Side-chain preferences of a minibinder against an archaeal DUF655 protein

The binder covers a patch on an archaeal DUF655 domain-containing protein that takes in one face of a helix, a neighbouring loop and strand, and part of a second helix. The surface mixes acidic side chains, serines and aromatic rings. All structures and outcomes here come from computation, and none has been measured.

The target sequence: MEEYAYILDIPPQSHGRRENICYAVGDRDFKLFELVYKAGVVLQFEDRVYIGKEAEQRTAIDHVKRRIGYDELSPTAQSELEYAVSLAVKADEARFVKFFNTAGPINIKKHILEELPGLGKKSMMAIIQERSKEEFKDLADIAARVPSVKNPEKLIVARIMLEIMDADRKRYLFVER

The starting binder, 63 residues long: SEFKEKLREIVEKYDLEELIRGHFYRAIENLNEERARKKVEFMIEMGKIPEEMKEDIRELLAQ

In silico complex, binder last:
Amino acid sequence: MEEYAYILDIPPQSHGRRENICYAVGDRDFKLFELVYKAGVVLQFEDRVYIGKEAEQRTAIDHVKRRIGYDELSPTAQSELEYAVSLAVKADEARFVKFFNTAGPINIKKHILEELPGLGKKSMMAIIQERSKEEFKDLADIAARVPSVKNPEKLIVARIMLEIMDADRKRYLFVER
Amino acid sequence: SEFKEKLREIVEKYDLEELIRGHFYRAIENLNEERARKKVEFMIEMGKIPEEMKEDIRELLAQ
Repeated sequence: MEEYAYILDIPPQSHGRRENICYAVGDRDFKLFELVYKAGVVLQFEDRVYIGKEAEQRTAIDHVKRRIGYDELSPTAQSELEYAVSLAVKADEARFVKFFNTAGPINIKKHILEELPGLGKKSMMAIIQERSKEEFKDLADIAARVPSVKNPEKLIVARIMLEIMDADRKRYLFVER
Repeated sequence: SEFKEKLREIVEKYDLEELIRGHFYRAIENLNEERARKKVEFMIEMGKIPEEMKEDIRELLAQ
């Protein structure tokens, strides 16, 4: 249920076509979209736009043209994606703090936390130990209490990027397929 | 703005890859100053720019 998206690119129209196309990433499920924006609207990179069902709330976007894959993004949109994901993660911090507080094992040898790129078994065990003392309050609390995890947001963003790019097709933690 | 003018001077001082240079020019031309500052902070964290350039930017951000 993606209601909002961040603008990744507004390519210039070619061949005299009048369709106002832009690229965006959903702020909750990280779906990629090709959007048609309204005539006379000036979009900026990183604008957060409403794309949901309530037509009166769609002040900038006429409609979602289609959902797209990573390889269908313009080169500019691909380059802007990681920062836009970072903005979405920052805006929904409580969701990702909850992930660190509640993530459990997959099996006896592997833990969901280890699916975060660069988070190994020592860091995973340290997170579990610290959260059993007291739940993490925010991402900064994780960094303060678990020195081996200096930037938890960066780990989350890296995992989401892998999922958007279909680099790990067997498991989706954050991106909705 | 004065921030954007100084940022442009810094960007032009260094021989950056086209992709990296594009990030800075979009920040200068298409974002307000508040957003541009935050994106530039993100660029420093990513570690894809020269260390001397990071120091120039940190000095600018401190203003």

The binder's second helix lies over target Thr76, Ser79 and Glu80 and reaches Phe45. The loop that follows meets target Phe45 and Glu46, and the third helix runs from target Asp47 across Tyr83 to Ser86. Each design makes one mutation in the running best, beginning with this binder.

1. Phe42→Arg replaces a ring on the binder's third helix that rests against target Glu82, Tyr83 and Ser86. The variant should bind less tightly than the running best, and it is dropped. It has no reliably modelled pose. A flexible, charged side chain is probably a poor substitute for the ring's flat surface, even with a glutamate nearby.

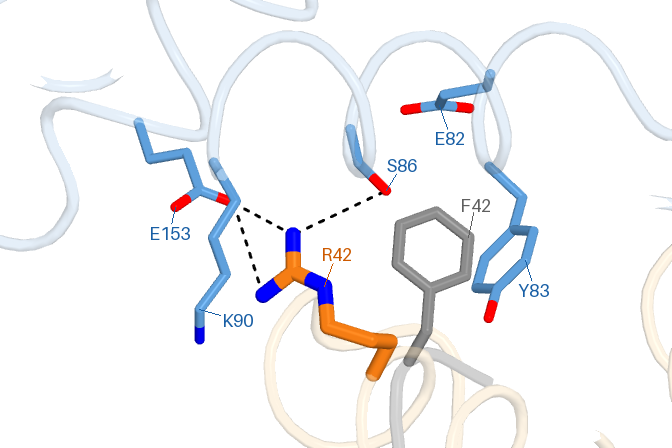
Phe42→Arg, with the old side chain in gray, the new one in orange, and target residues including Glu82, Tyr83 and Ser86 in blue. Only one of the repeated predictions is pictured each time, with dashes for its possible hydrogen bonds; the text goes by what most predictions agree on, which may be fewer bonds.

2. Phe42→Leu offers the same three target residues a branched aliphatic group. This mutation is predicted to weaken binding, so phenylalanine stays. The binder cannot be placed with confidence, but the result suggests that hydrophobic character alone is not enough here.

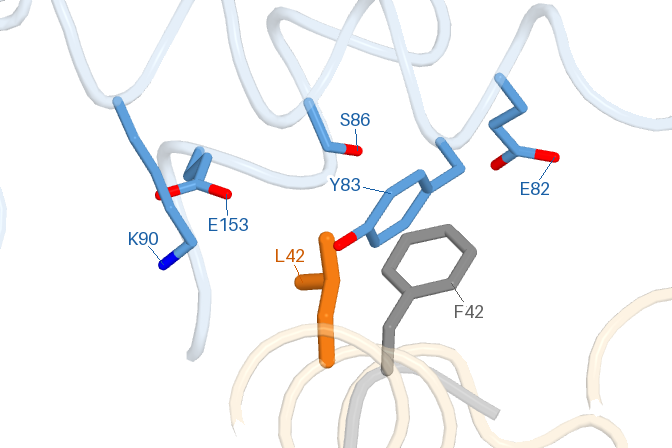
Phe42→Leu beside target Glu82, Tyr83 and Ser86.

3. Arg26→Trp alters a second-helix residue that lies against target Phe45 and Thr76, hydrogen-bonds to Ser79 and forms a salt bridge with Glu80. The computed outcome is a large regression from the running best, and the design is set aside. No dependable complex emerges. The indole cannot supply the charge, and its rigid bulk may fit badly where a slender arginine lies.

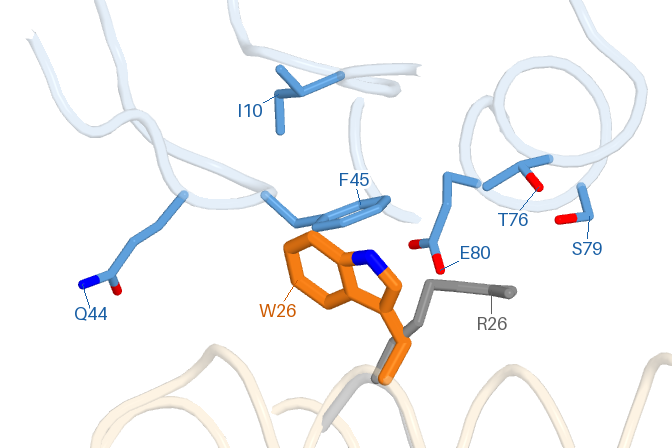
Arg26→Trp laid onto the earlier design's pose, with target Phe45, Thr76, Ser79 and Glu80.

4. Arg26→Lys keeps a positive charge on the residue that pairs with target Glu80. With this mutation the binder should hold the target less avidly than the running best, so arginine is retained. The new contacts are uncertain. A lone amine probably cannot engage Ser79 and Glu80 together as the broad guanidinium group does.

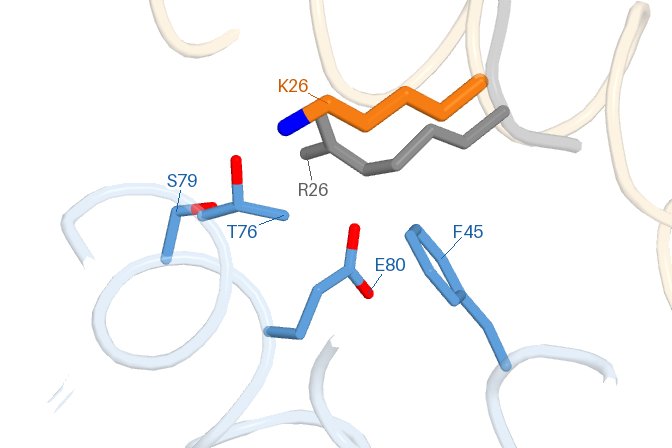
Arg26→Lys among target Phe45, Thr76, Ser79 and Glu80.

5. Phe42→Met puts a flexible thioether where the ring meets target Glu82, Tyr83 and Ser86. The variant is expected to bind less tightly than the running best and is not kept. Its docking is unresolved, though the likely reading is that methionine, like leucine, lacks the broad, rigid face this site favors.

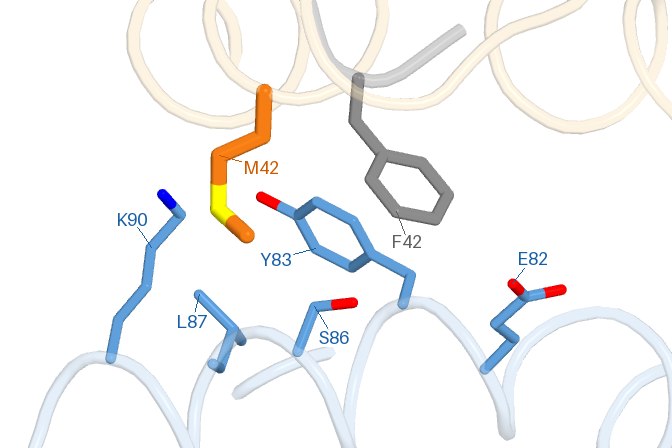
Phe42→Met near target Glu82, Tyr83, Ser86 and Leu87.

6. Arg26→Gln swaps the partner of target Ser79 and Glu80 for a neutral amide. Binding is predicted to weaken, and the starting binder remains the running best. There is no trustworthy pose to inspect. Glutamine can donate hydrogen bonds, so its shorter reach and missing charge are the plausible costs.

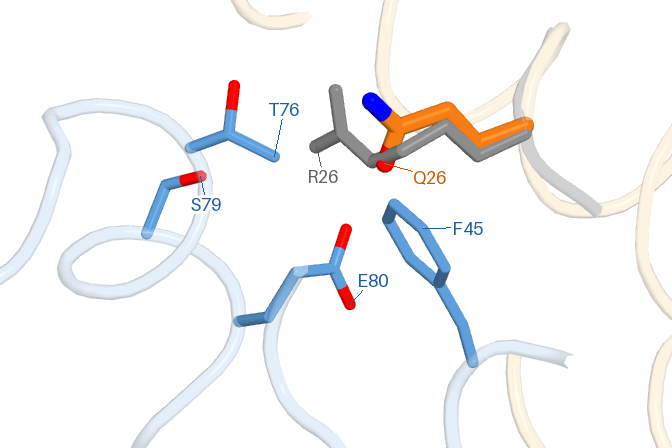
Arg26→Gln with target Phe45, Thr76, Ser79 and Glu80.

7. Lys39→Met changes a third-helix lysine that forms a salt bridge with target Glu80 and lies along Tyr83, to which its backbone also hydrogen-bonds. The prediction is a steep fall from the running best, and lysine stays. The variant finds no convincing position on the target. Methionine has much the same shape without the charge, which points to the salt bridge as the important loss.

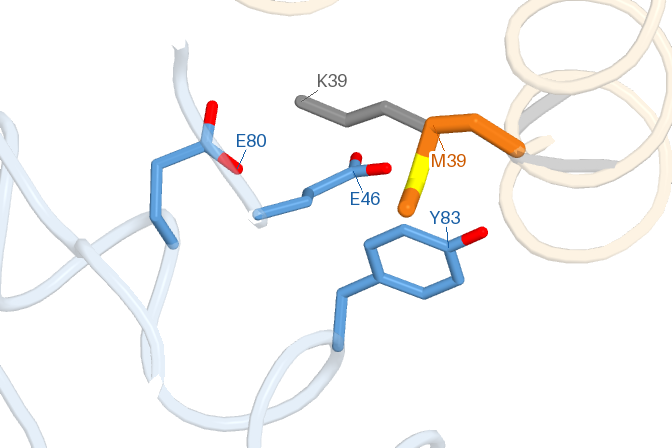
Lys39→Met laid onto the earlier design's pose, with target Glu46, Glu80 and Tyr83.

8. Asn30→Phe replaces a small amide at the end of the second helix, in contact with target Phe45. This binder should engage the target more avidly than the running best, and the mutation is carried forward. Phe30 sits against the same Phe45, and an aromatic ring presumably covers that nonpolar side chain better than a polar amide can.

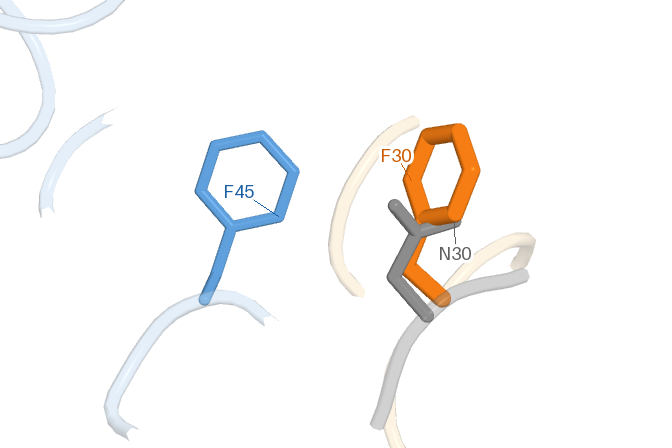
Asn30→Phe next to target Phe45.

9. Met46→Ala, made in the Phe30 binder, shortens a third-helix side chain that leans on target Lys154. The variant should bind less tightly than the running best, so methionine is kept. Ala46 only grazes Lys154, which suggests that this position needs length to pack against the target's second contacted helix.

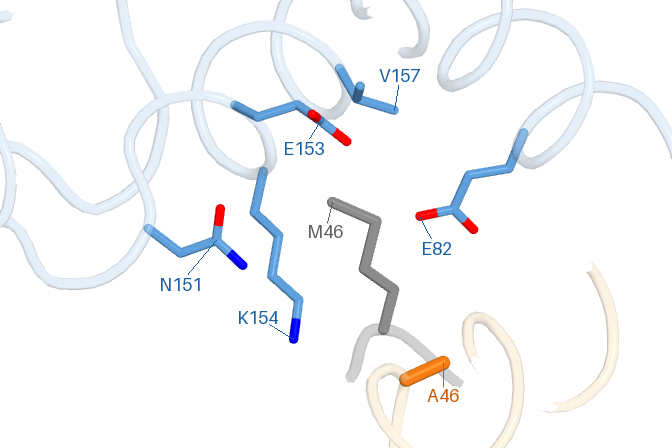
Met46→Ala with target Asn151, Glu153, Lys154 and Val157.

10. Lys39→Met is now made alongside Phe30, where the lysine still pairs with target Glu80 and rests on Tyr83. It is predicted to weaken binding greatly and is discarded. Once more the pose is indeterminate. Whatever Phe30 adds, it does not appear to make the charge at position 39 dispensable.

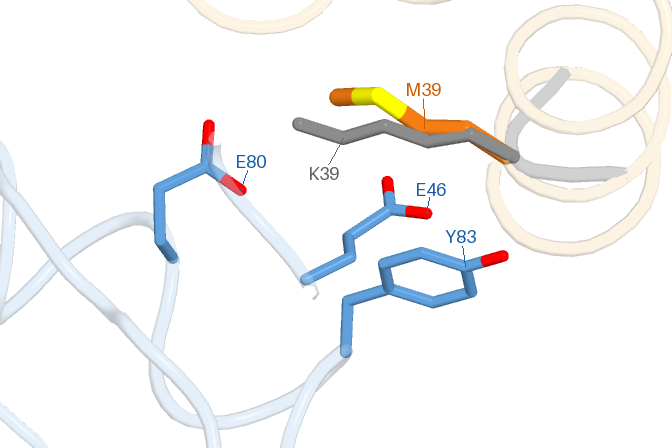
Lys39→Met superimposed on the earlier design's pose, near target Glu46, Glu80 and Tyr83.

11. Arg35→Tyr replaces a third-helix arginine that forms a salt bridge with target Asp47 and a hydrogen bond to the backbone of Phe45. The modelled result is a major step down from the running best, and arginine stays. No clear binding mode is found. Tyrosine could offer a hydrogen bond, but it probably cannot stand in for a cation beside the aspartate.

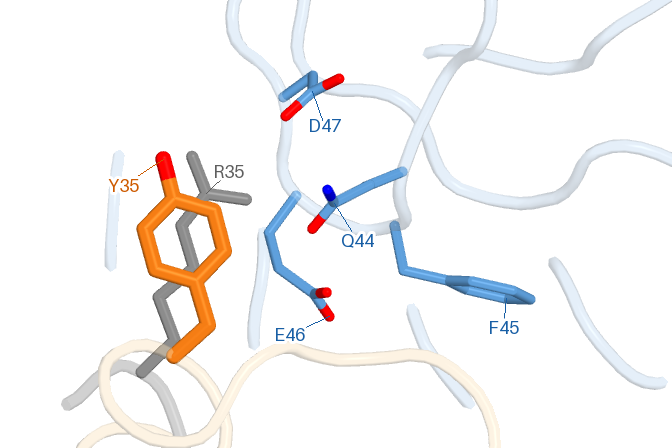
Arg35→Tyr beside target Gln44, Phe45, Glu46 and Asp47.

12. Phe42→Val substitutes a short, β-branched side chain for the ring covering target Glu82, Tyr83 and Ser86. The binder is expected to hold the target far less avidly than the running best, and the mutation is dropped. Its placement is unreliable. Valine is probably too small to span the patch, and it is also less at home in a helix.

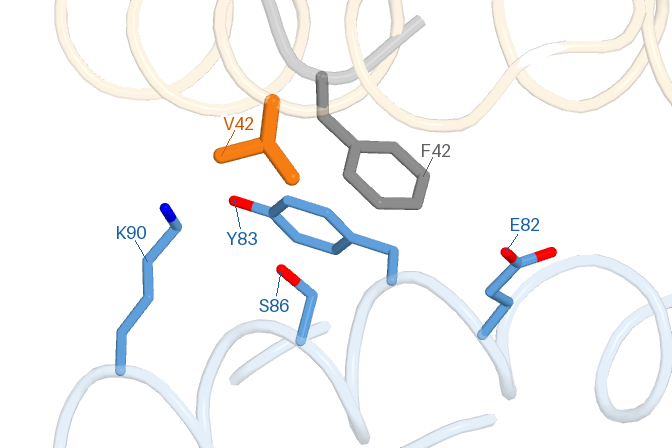
Phe42→Val with target Glu82, Tyr83, Ser86 and Lys90.

13. Leu19→Asn exchanges a second-helix leucine touching target Ser79 for an amide of similar size. The variant should bind more tightly than the running best, and it takes over that role. Asn19 hydrogen-bonds to Ser79, and binder His23 gains a hydrogen bond to the same serine. A polar neighbour seems to suit the hydroxyl better than a hydrocarbon does.

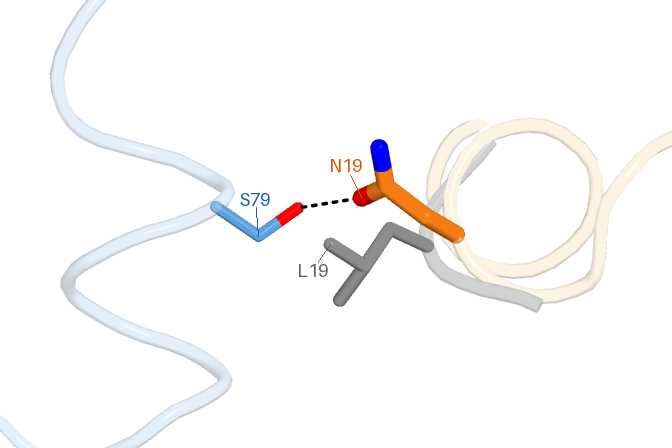
Leu19→Asn next to target Ser79.

14. Arg35→Ala, in the binder carrying Asn19 and Phe30, truncates the side chain that holds target Asp47 and the Phe45 backbone. It is predicted to weaken binding sharply and is not retained. Ala35 makes no consistent contact with the target, and a salt bridge between binder Lys48 and target Glu82 disappears too. Since small and bulky replacements both fare badly, the arginine's own interactions are probably what matters.

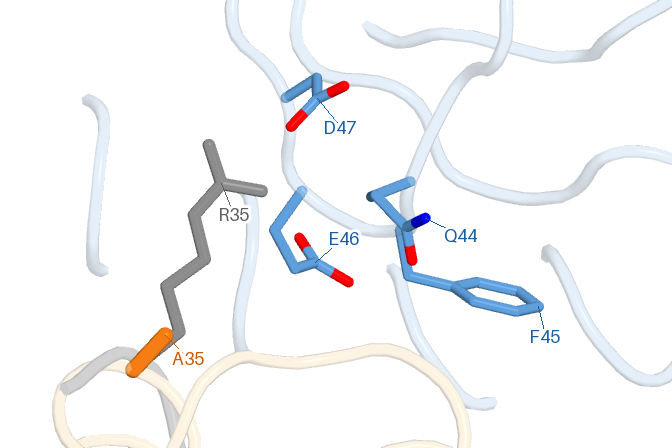
Arg35→Ala with target Gln44, Phe45, Glu46 and Asp47.

15. Lys38→Val changes a third-helix residue that only brushes target Tyr83. The computed outcome is a large regression from the running best, so lysine remains. The variant has no well-defined pose, and so light a contact does not explain the loss. Valine's low helix propensity, or the removal of a positive charge near an acidic surface, may contribute.

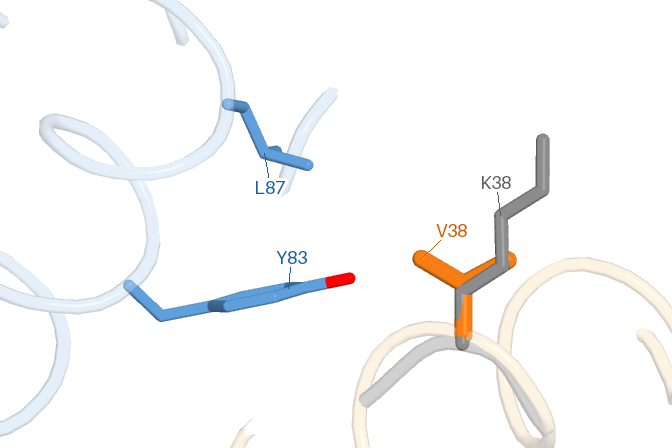
Lys38→Val laid onto the earlier design's pose, with target Tyr83 and Leu87.

16. His23→Gln replaces a second-helix imidazole that lies against target Ser79 and Glu80 and hydrogen-bonds to both the backbone and the side chain of Ser79. This binder should bind far more avidly than the running best, and the mutation is kept. Gln23 retains the backbone hydrogen bond and the packing at Ser79 but gives up the histidine's other contacts. Binder Asn19 loses its hydrogen bond to Ser79, while binder Met46 now also reaches target Val157. The flexible amide may let the binder seat itself better, although the contacts alone do not account for so large a gain.

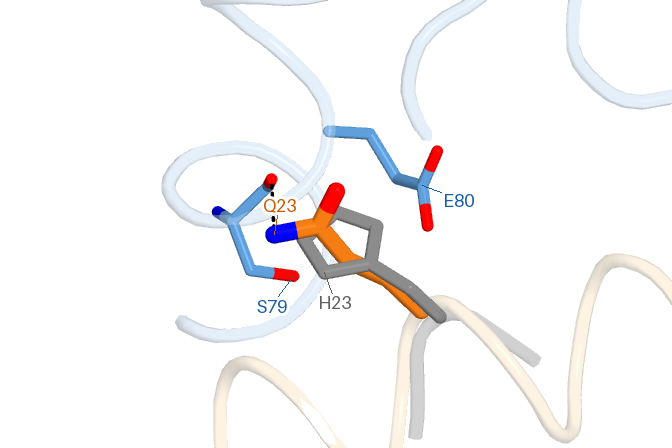
His23→Gln beside target Ser79 and Glu80.

The best design overall carries Leu19→Asn + His23→Gln + Asn30→Phe. It is predicted to bind far better than the starting binder, and its interface is modelled with confidence.

Its sequence: SEFKEKLREIVEKYDLEENIRGQFYRAIEFLNEERARKKVEFMIEMGKIPEEMKEDIRELLAQ

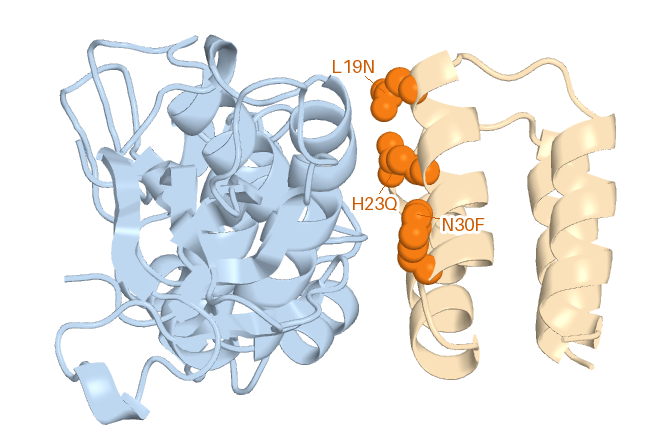
The whole final complex, with the target in pale blue, the binder in pale orange, and the side chains that differ from the start as orange spheres.

Against this target, the predictions favor a binder that meets the acidic residues with positive charge: Arg26 and Lys39 for target Glu80, and Arg35 for target Asp47 and the Phe45 backbone. They also favor aromatic packing on either side, with Phe30 against target Phe45 and Phe42 across target Glu82, Tyr83 and Ser86. Binder Leu31 adds contact with target Phe45 and Glu46 but is untested, and binder position 46 does better with methionine, which reaches target Lys154 and Val157, than with alanine. Around target Ser79 the preference is for neutral amides, Asn19 and Gln23, though extra hydrogen bonds to that serine need not mean stronger predicted binding.

The changes to avoid in the binder, on the same predictions, are removing the charge at 26, 35 or 39, treating lysine as equivalent to arginine at 26, and trading the ring at 42 for an aliphatic or charged side chain. Valine at 38 is also strongly disfavored, however peripheral that lysine looks.